The target was a bacterial protein containing a FAS1-like dehydratase domain.

Target sequence: MTLAEQEQDIEDLKTRFLNREFEERKFEILPEETVEYAITCGETGARFTDPNHPDFQAPATYPSRLAGRATPEDFPDLGGMGMDAGKGVEPLAPIKPGQTLTGKSHLHDIYTKTGRSGRMIFLVTRMELFSEDGTHVANSDTRTVIREKIK

The site lay across several strands and their neighbouring loops, and the binder was a 126-residue nanobody.

Starting nanobody: EVQLVESGGGVVQPGGSLRLSCAASGFTLSDYSMYWYRQAAGIERELIASISADGITNYVDSVKGRFTISRDNSENTMYLQMNSLRAEDTGLYYCAKLDFDPDDNDYDDLEDLLVWGQGTLVTVSS

Residues are numbered sequentially along each chain, not by an antibody scheme. The target offered nonpolar side chains, including Met81, Met83, Ala85, Met120 and Phe122, alongside the acidic Asp84 and the basic Lys113, Arg116, Arg143 and Arg147. All structures and binding outcomes here were predicted by computation, and none was measured. Each mutant was made from the running best and compared with it, and only edits that improved on it were carried forward.

## Mutant 1: Y32N

The binder's Tyr32, in CDR1, had no stable contact with the target. Replacing it with the smaller asparagine was predicted to be helpful, and this mutant became the running best.

Asn32 made no lasting contact either. In CDR3, Asp109 settled against the target's Ser117, while Leu110 exchanged the target's Met120 for Met83. Any benefit was probably indirect, since the contacts at position 32 did not explain it.

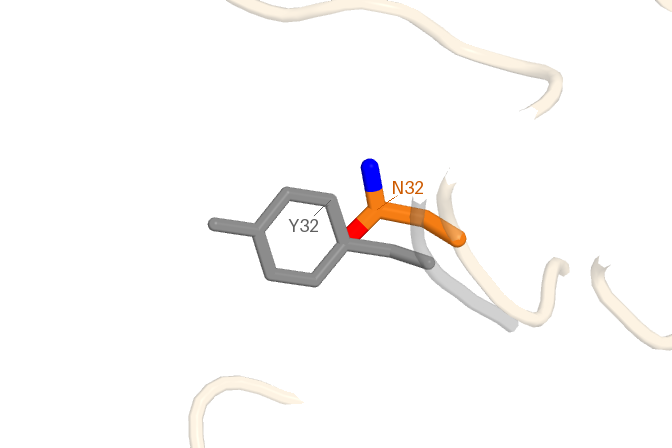
Y32N is shown with the old side chain gray and the new one orange; target residues, blue in close-ups, are too distant to appear here. Throughout, dashed lines are the polar contacts of just the one model drawn; a bond that most other predictions lack is treated as absent in the text.

## Mutant 2: N58L, L98I, Y107F

Asn58 in CDR2 rested on the target's Met81. In CDR3, Leu98 touched the target's Met83, and Tyr107 lay against its Lys113 and Met120. Together, the three edits were predicted to be harmful.

Those contacts all survived, and Ile98 and Phe107 also reached the target's Ala85 and Phe122, respectively. The contacts gave no reason for the setback, but they showed that touching more nonpolar residues need not improve a design.

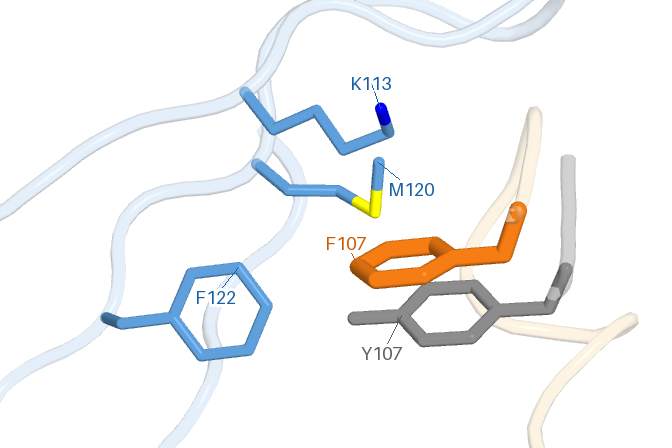
Y107F is shown with the target's Lys113, Met120 and Phe122.

## Mutant 3: S50W, D112W

Tryptophans replaced Ser50 in CDR2, which only grazed the target's Met81, and Asp112 in CDR3, which formed a salt bridge with its Arg116. The pair was predicted to be very harmful.

Trp50 pressed on Met81, but the binder's Asn58 lost that residue, and framework Leu47 lost the target's Met83. Trp112 found no stable partner. Crowding around the methionines, the missing salt bridge, or both could have been responsible.

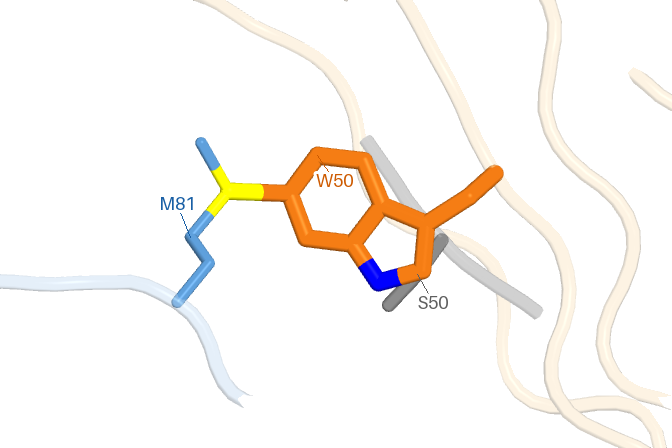
S50W is shown beside the target's Met81.

## Mutant 4: Y107F, D109I, D112E

All three edits fell in CDR3. Tyr107 touched the target's Lys113 and Met120, Asp109 hydrogen-bonded to its Ser117 and paired with its Arg147, and Asp112 paired with its Arg116. The predicted effect was harmful.

Phe107 and Glu112 preserved their predecessors' contacts. Ile109 still lay against Arg116 and Ser117, but a hydrocarbon side chain could supply neither the hydrogen bonds nor the salt bridge. That loss was a plausible cause, although D109I was not tested alone.

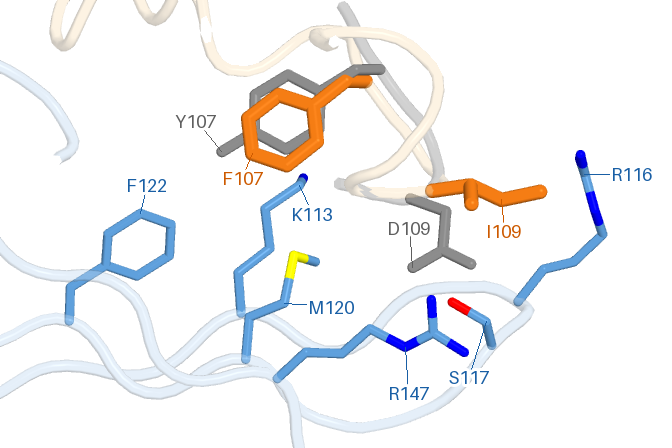
D109I and Y107F are shown with the target's Lys113, Arg116, Ser117, Met120, Phe122 and Arg147.

## Mutant 5: Y35D

Tyr35 in CDR1 leaned on the target's Met83 and hydrogen-bonded to the backbone of its Asp84. Aspartate here was predicted to be strongly harmful.

Asp35 gave up both interactions for a salt bridge with the target's Arg147. The nanobody shifted, gaining other hydrogen bonds to Asp84 but breaking the salt bridge between its own Asp108 and the target's Arg116. A new charge pair apparently could not replace a ring that both covered methionine and held a hydroxyl within reach of the backbone.

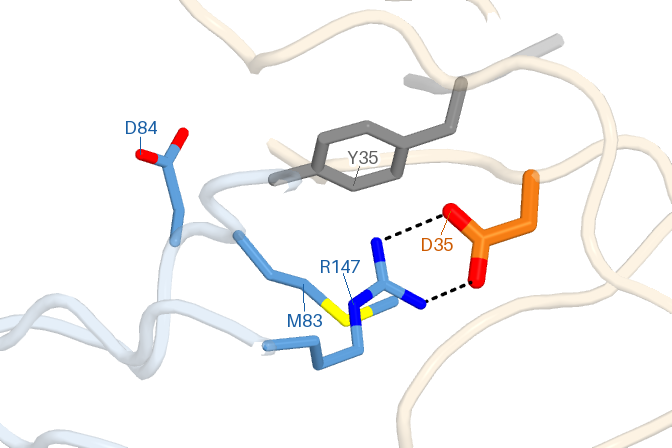
Y35D is shown with the target's Met83, Asp84 and Arg147.

## Mutant 6: L98F, D108L

In CDR3, Leu98 touched the target's Met83, while Asp108 held its Arg116 through packing, a salt bridge and a hydrogen bond between backbones. Changing both was predicted to be harmful.

Phe98 spread over the target's Met83, Asp84 and Val145, and Leu108 retained only the backbone bond. The lost charge pair may have outweighed the extra packing, or the rigid ring may have fitted poorly.

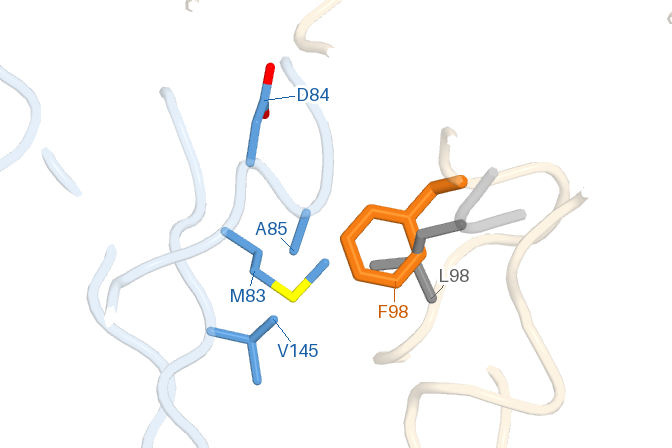
L98F is shown among the target's Met83, Asp84, Ala85 and Val145.

## Mutant 7: F100Y, E111D

Phe100 in CDR3 sat against the target's Ala85 and Phe122, and Glu111 in the same loop paired with its Arg147. These edits were predicted to be harmless but no improvement, so the running best stood.

Tyr100 added contact with the target's Arg143, and Asp111 maintained the salt bridge, while the binder's Asp109 and Leu110 shed some contacts. Preserving the ring and the charge probably preserved what mattered.

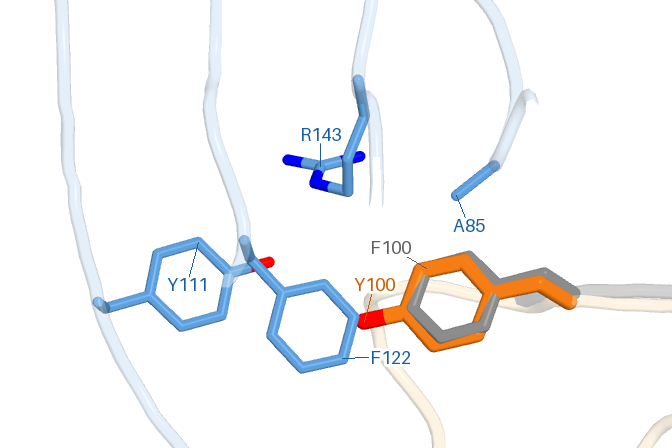
F100Y is shown with the target's Ala85, Tyr111, Phe122 and Arg143.

## Mutant 8: F100Y

This time Phe100, the binder's ring against the target's Ala85 and Phe122, was changed alone. The predicted effect was neutral, and the edit was not kept.

Tyr100 again reached the target's Arg143, and the binder's Asp31 gained a salt bridge with the target's Arg65. The site seemed to accommodate the hydroxyl without rewarding it. Comparison with the previous mutant suggested that E111D also made little difference.

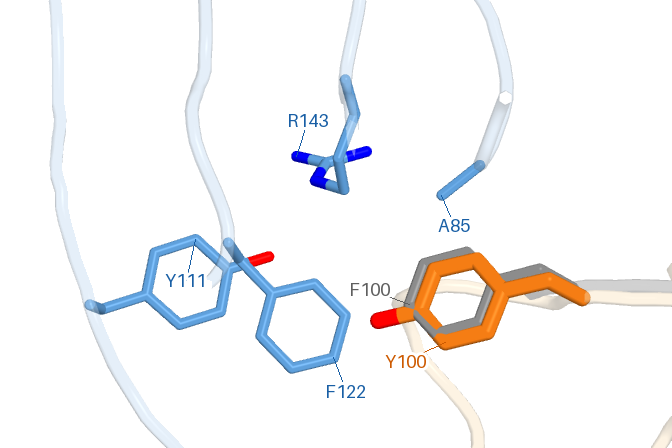
The lone F100Y edit is shown with the target's Ala85, Tyr111, Phe122 and Arg143.

## Mutant 9: S33L, L98Y

Ser33 in CDR1 hydrogen-bonded to the target's Asp84, and Leu98 in CDR3 touched the adjacent Met83. Enlarging both was predicted to be severely harmful.

The nanobody could not be placed reliably, so its new contacts were unknown. Leucine cannot replace serine's side-chain hydrogen bond, and the added bulk may have crowded this target strand, but neither edit could be singled out.

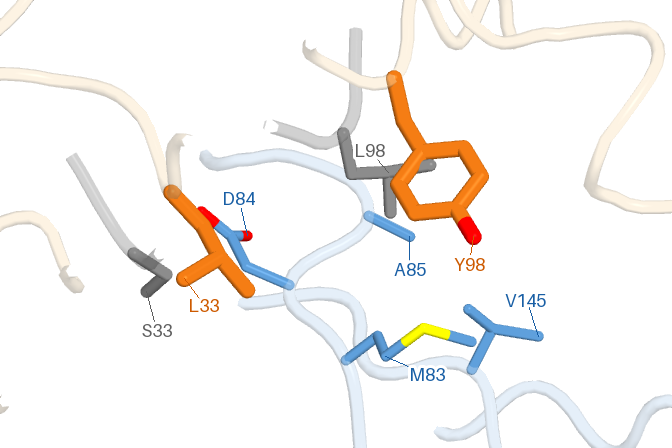
L98Y and S33L are shown with the target's Met83, Asp84, Ala85 and Val145.

## Mutant 10: S33N, Y35I

In CDR1, Ser33 and Tyr35 both hydrogen-bonded to the target's Asp84, and Tyr35 also covered its Met83. This combination was predicted to be very harmful.

Again, no trustworthy bound arrangement emerged. Isoleucine lacks tyrosine's reach and hydroxyl, and asparagine places its polar groups differently from serine, so the pair may have disrupted the hold on Asp84.

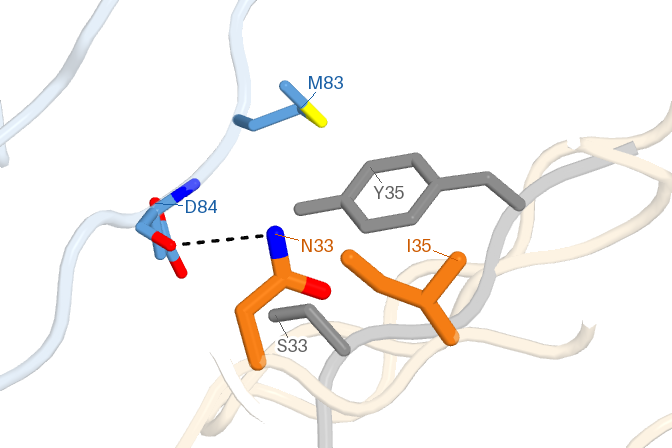
S33N and Y35I are shown beside the target's Met83 and Asp84.

## Mutant 11: N58E, L98M, E111D

Asn58 in CDR2 touched the target's Met81, while Leu98 and Glu111 in CDR3 met its Met83 and Arg147, respectively. The set was predicted to be helpful, and all three edits entered the running best.

Each new residue kept the same partner. Elsewhere in CDR3, Leu110 gained the target's Met120 and Arg147, and Leu114 reached its Met83. Flexible Met98 may have let the loop settle more closely, and Glu58 may have suited the largely basic site, but their contributions were not separated.

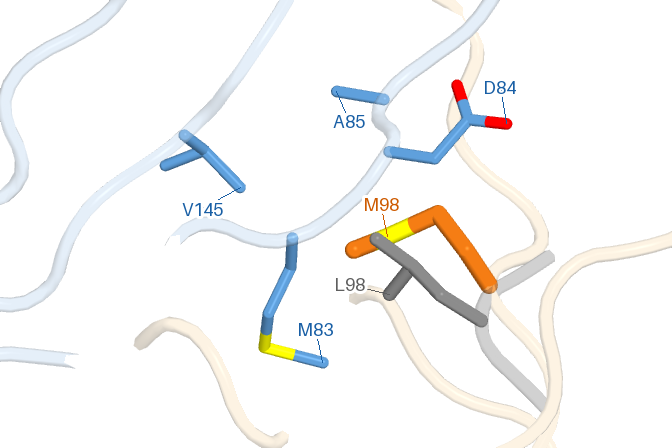
L98M is shown among the target's Met83, Asp84, Ala85 and Val145.

## Mutant 12: D31E, D104N

Neither Asp31 in CDR1 nor Asp104 in CDR3 consistently touched the target. Their replacement was predicted to be harmless, with no gain to carry forward.

The longer Glu31 formed a salt bridge with the target's Arg65, on a helix, while Asn104 still had no partner. Salt bridges exposed to water often contribute little, which may have applied here.

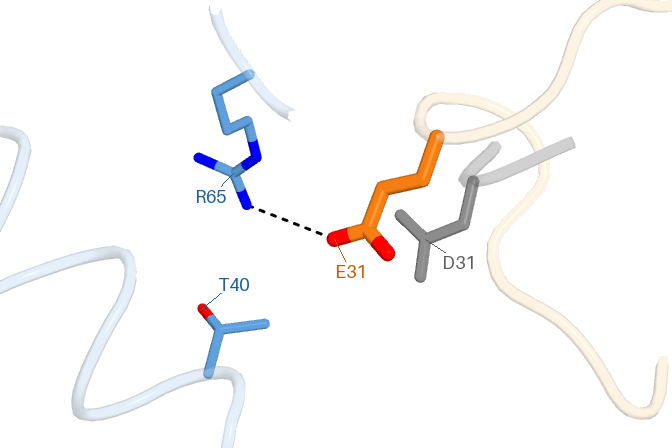
D31E is shown with the target's Thr40 and Arg65.

## Mutant 13: P102Y

Pro102 in CDR3 rested against the target's Arg143. A tyrosine in its place was predicted to be highly harmful.

Tyr102 kept that contact and added a hydrogen bond from its backbone to Arg143, but the binder's Phe100 lost the target's Phe122. Proline restricts backbone motion, so it may have held the loop in a shape that seated Phe100.

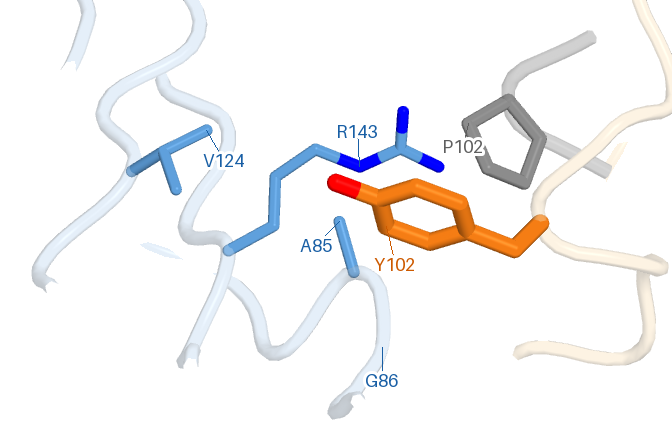
P102Y is shown with the target's Ala85, Gly86, Val124 and Arg143.

## Mutant 14: L29F, D111E

Leu29 in CDR1 had no persistent target contact, and Asp111 in CDR3 paired with the target's Arg147. Introducing phenylalanine and restoring glutamate was predicted to be helpful, giving a new running best.

Phe29 also lacked a target partner, and Glu111 made the same salt bridge, so the contacts left the gain unexplained. Because the two acids had seemed interchangeable earlier, better internal support for CDR1 from Phe29 was one possibility, though no mutant isolated it.

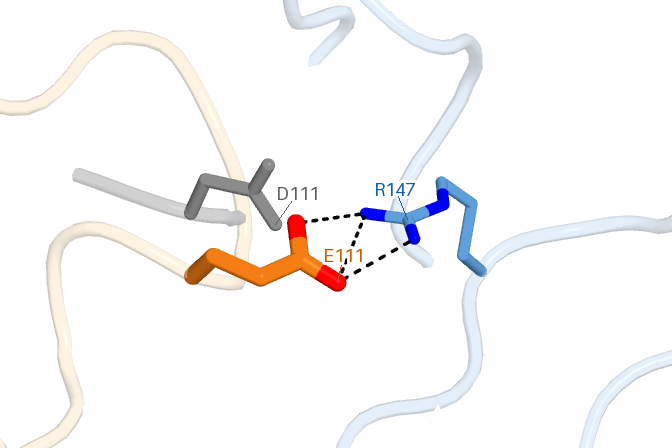
D111E is shown beside the target's Arg147.

## Mutant 15: D31E, N105E, D108E

Asp31 in CDR1 now paired with the target's Arg65. In CDR3, Asn105 hydrogen-bonded to the target's Lys113, and Asp108 paired with its Arg116. Glutamate at all three positions was predicted to be neutral and was not adopted.

Both salt bridges and the backbone hydrogen bonds persisted, although position 31 lost its packing and position 105 its side-chain hydrogen bond. The flexible arginines probably accommodated either length of acid.

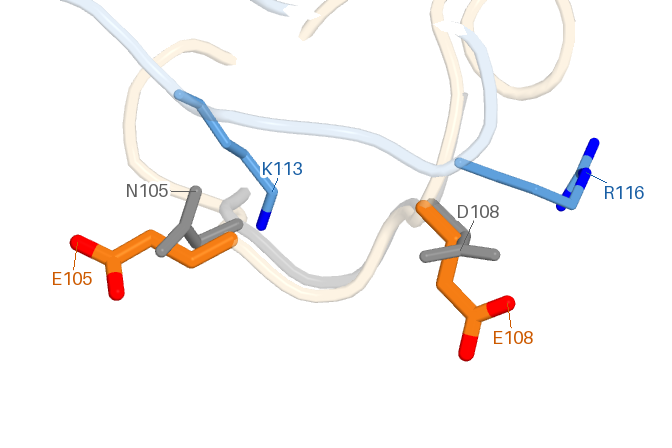
D108E and N105E are shown with the target's Lys113 and Arg116.

## Mutant 16: Y35M, N105D, D109Q

Tyr35 in CDR1 engaged the target's Met83 and Asp84. In CDR3, Asn105 bonded to the target's Lys113, and Asp109 to its Arg116, Ser117 and Arg147. Taken together, the edits were predicted to be very harmful.

Met35 still touched Met83 but lost the hydrogen bond to Asp84. Gln109 kept a hydrogen bond to Ser117 but lost the salt bridges to both arginines. These losses probably outweighed the new salt bridge between Asp105 and Lys113, consistent with earlier mutants at positions 35 and 109.

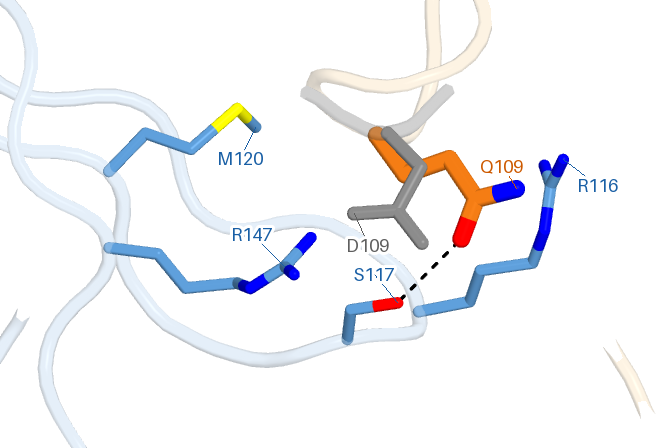
D109Q is shown with the target's Arg116, Ser117, Met120 and Arg147.

## The final design

Mutant 14 was the best overall, with predicted binding far better than that of the start. It carried L29F, Y32N, N58E and L98M, position 111 having returned to its starting glutamate.

Final nanobody: EVQLVESGGGVVQPGGSLRLSCAASGFTFSDNSMYWYRQAAGIERELIASISADGITEYVDSVKGRFTISRDNSENTMYLQMNSLRAEDTGLYYCAKMDFDPDDNDYDDLEDLLVWGQGTLVTVSS

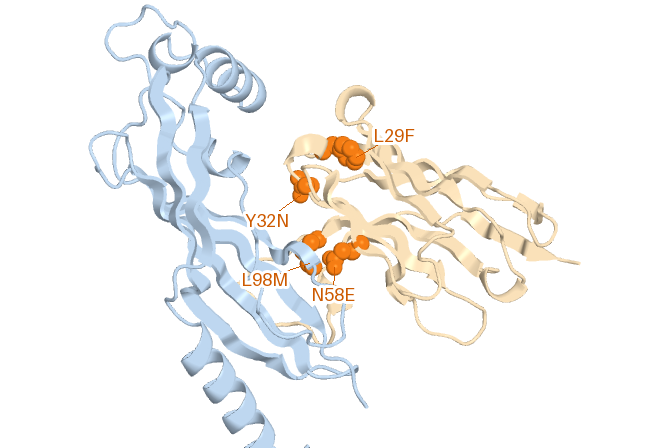
The final complex is shown with the target pale blue, the binder pale orange and the side chains that differ from the start as orange spheres.

## What the predictions favored

In the confidently modelled final interface, the binder's Tyr35, Tyr37, Leu47, Met98, Leu110 and Leu114 surrounded the target's Met83. The predictions favored tyrosine at binder position 35 and, less certainly, a small serine at 33, both hydrogen-bonding to the target's Asp84. Methionine or leucine suited position 98, whereas aromatic rings there appeared only in poorer combinations. Position 100 accepted phenylalanine or tyrosine against the target's Ala85 and Phe122, and proline was much preferred to tyrosine at 102.

Facing the target's Arg116 and Arg147, the predictions favored an acidic CDR3. Aspartate was best retained at 109, while either acid served at 108 and 111. Every mutant that removed the charge at 108, 109 or 112 fared worse, although each carried other edits too. Away from direct contact, asparagine was favored over tyrosine at 32, and possibly phenylalanine over leucine at 29.

The changes to avoid were those that crowded the target's Met81 and Met83, sacrificed hydrogen bonds to its Asp84, or traded the binder's CDR3 acids for uncharged side chains.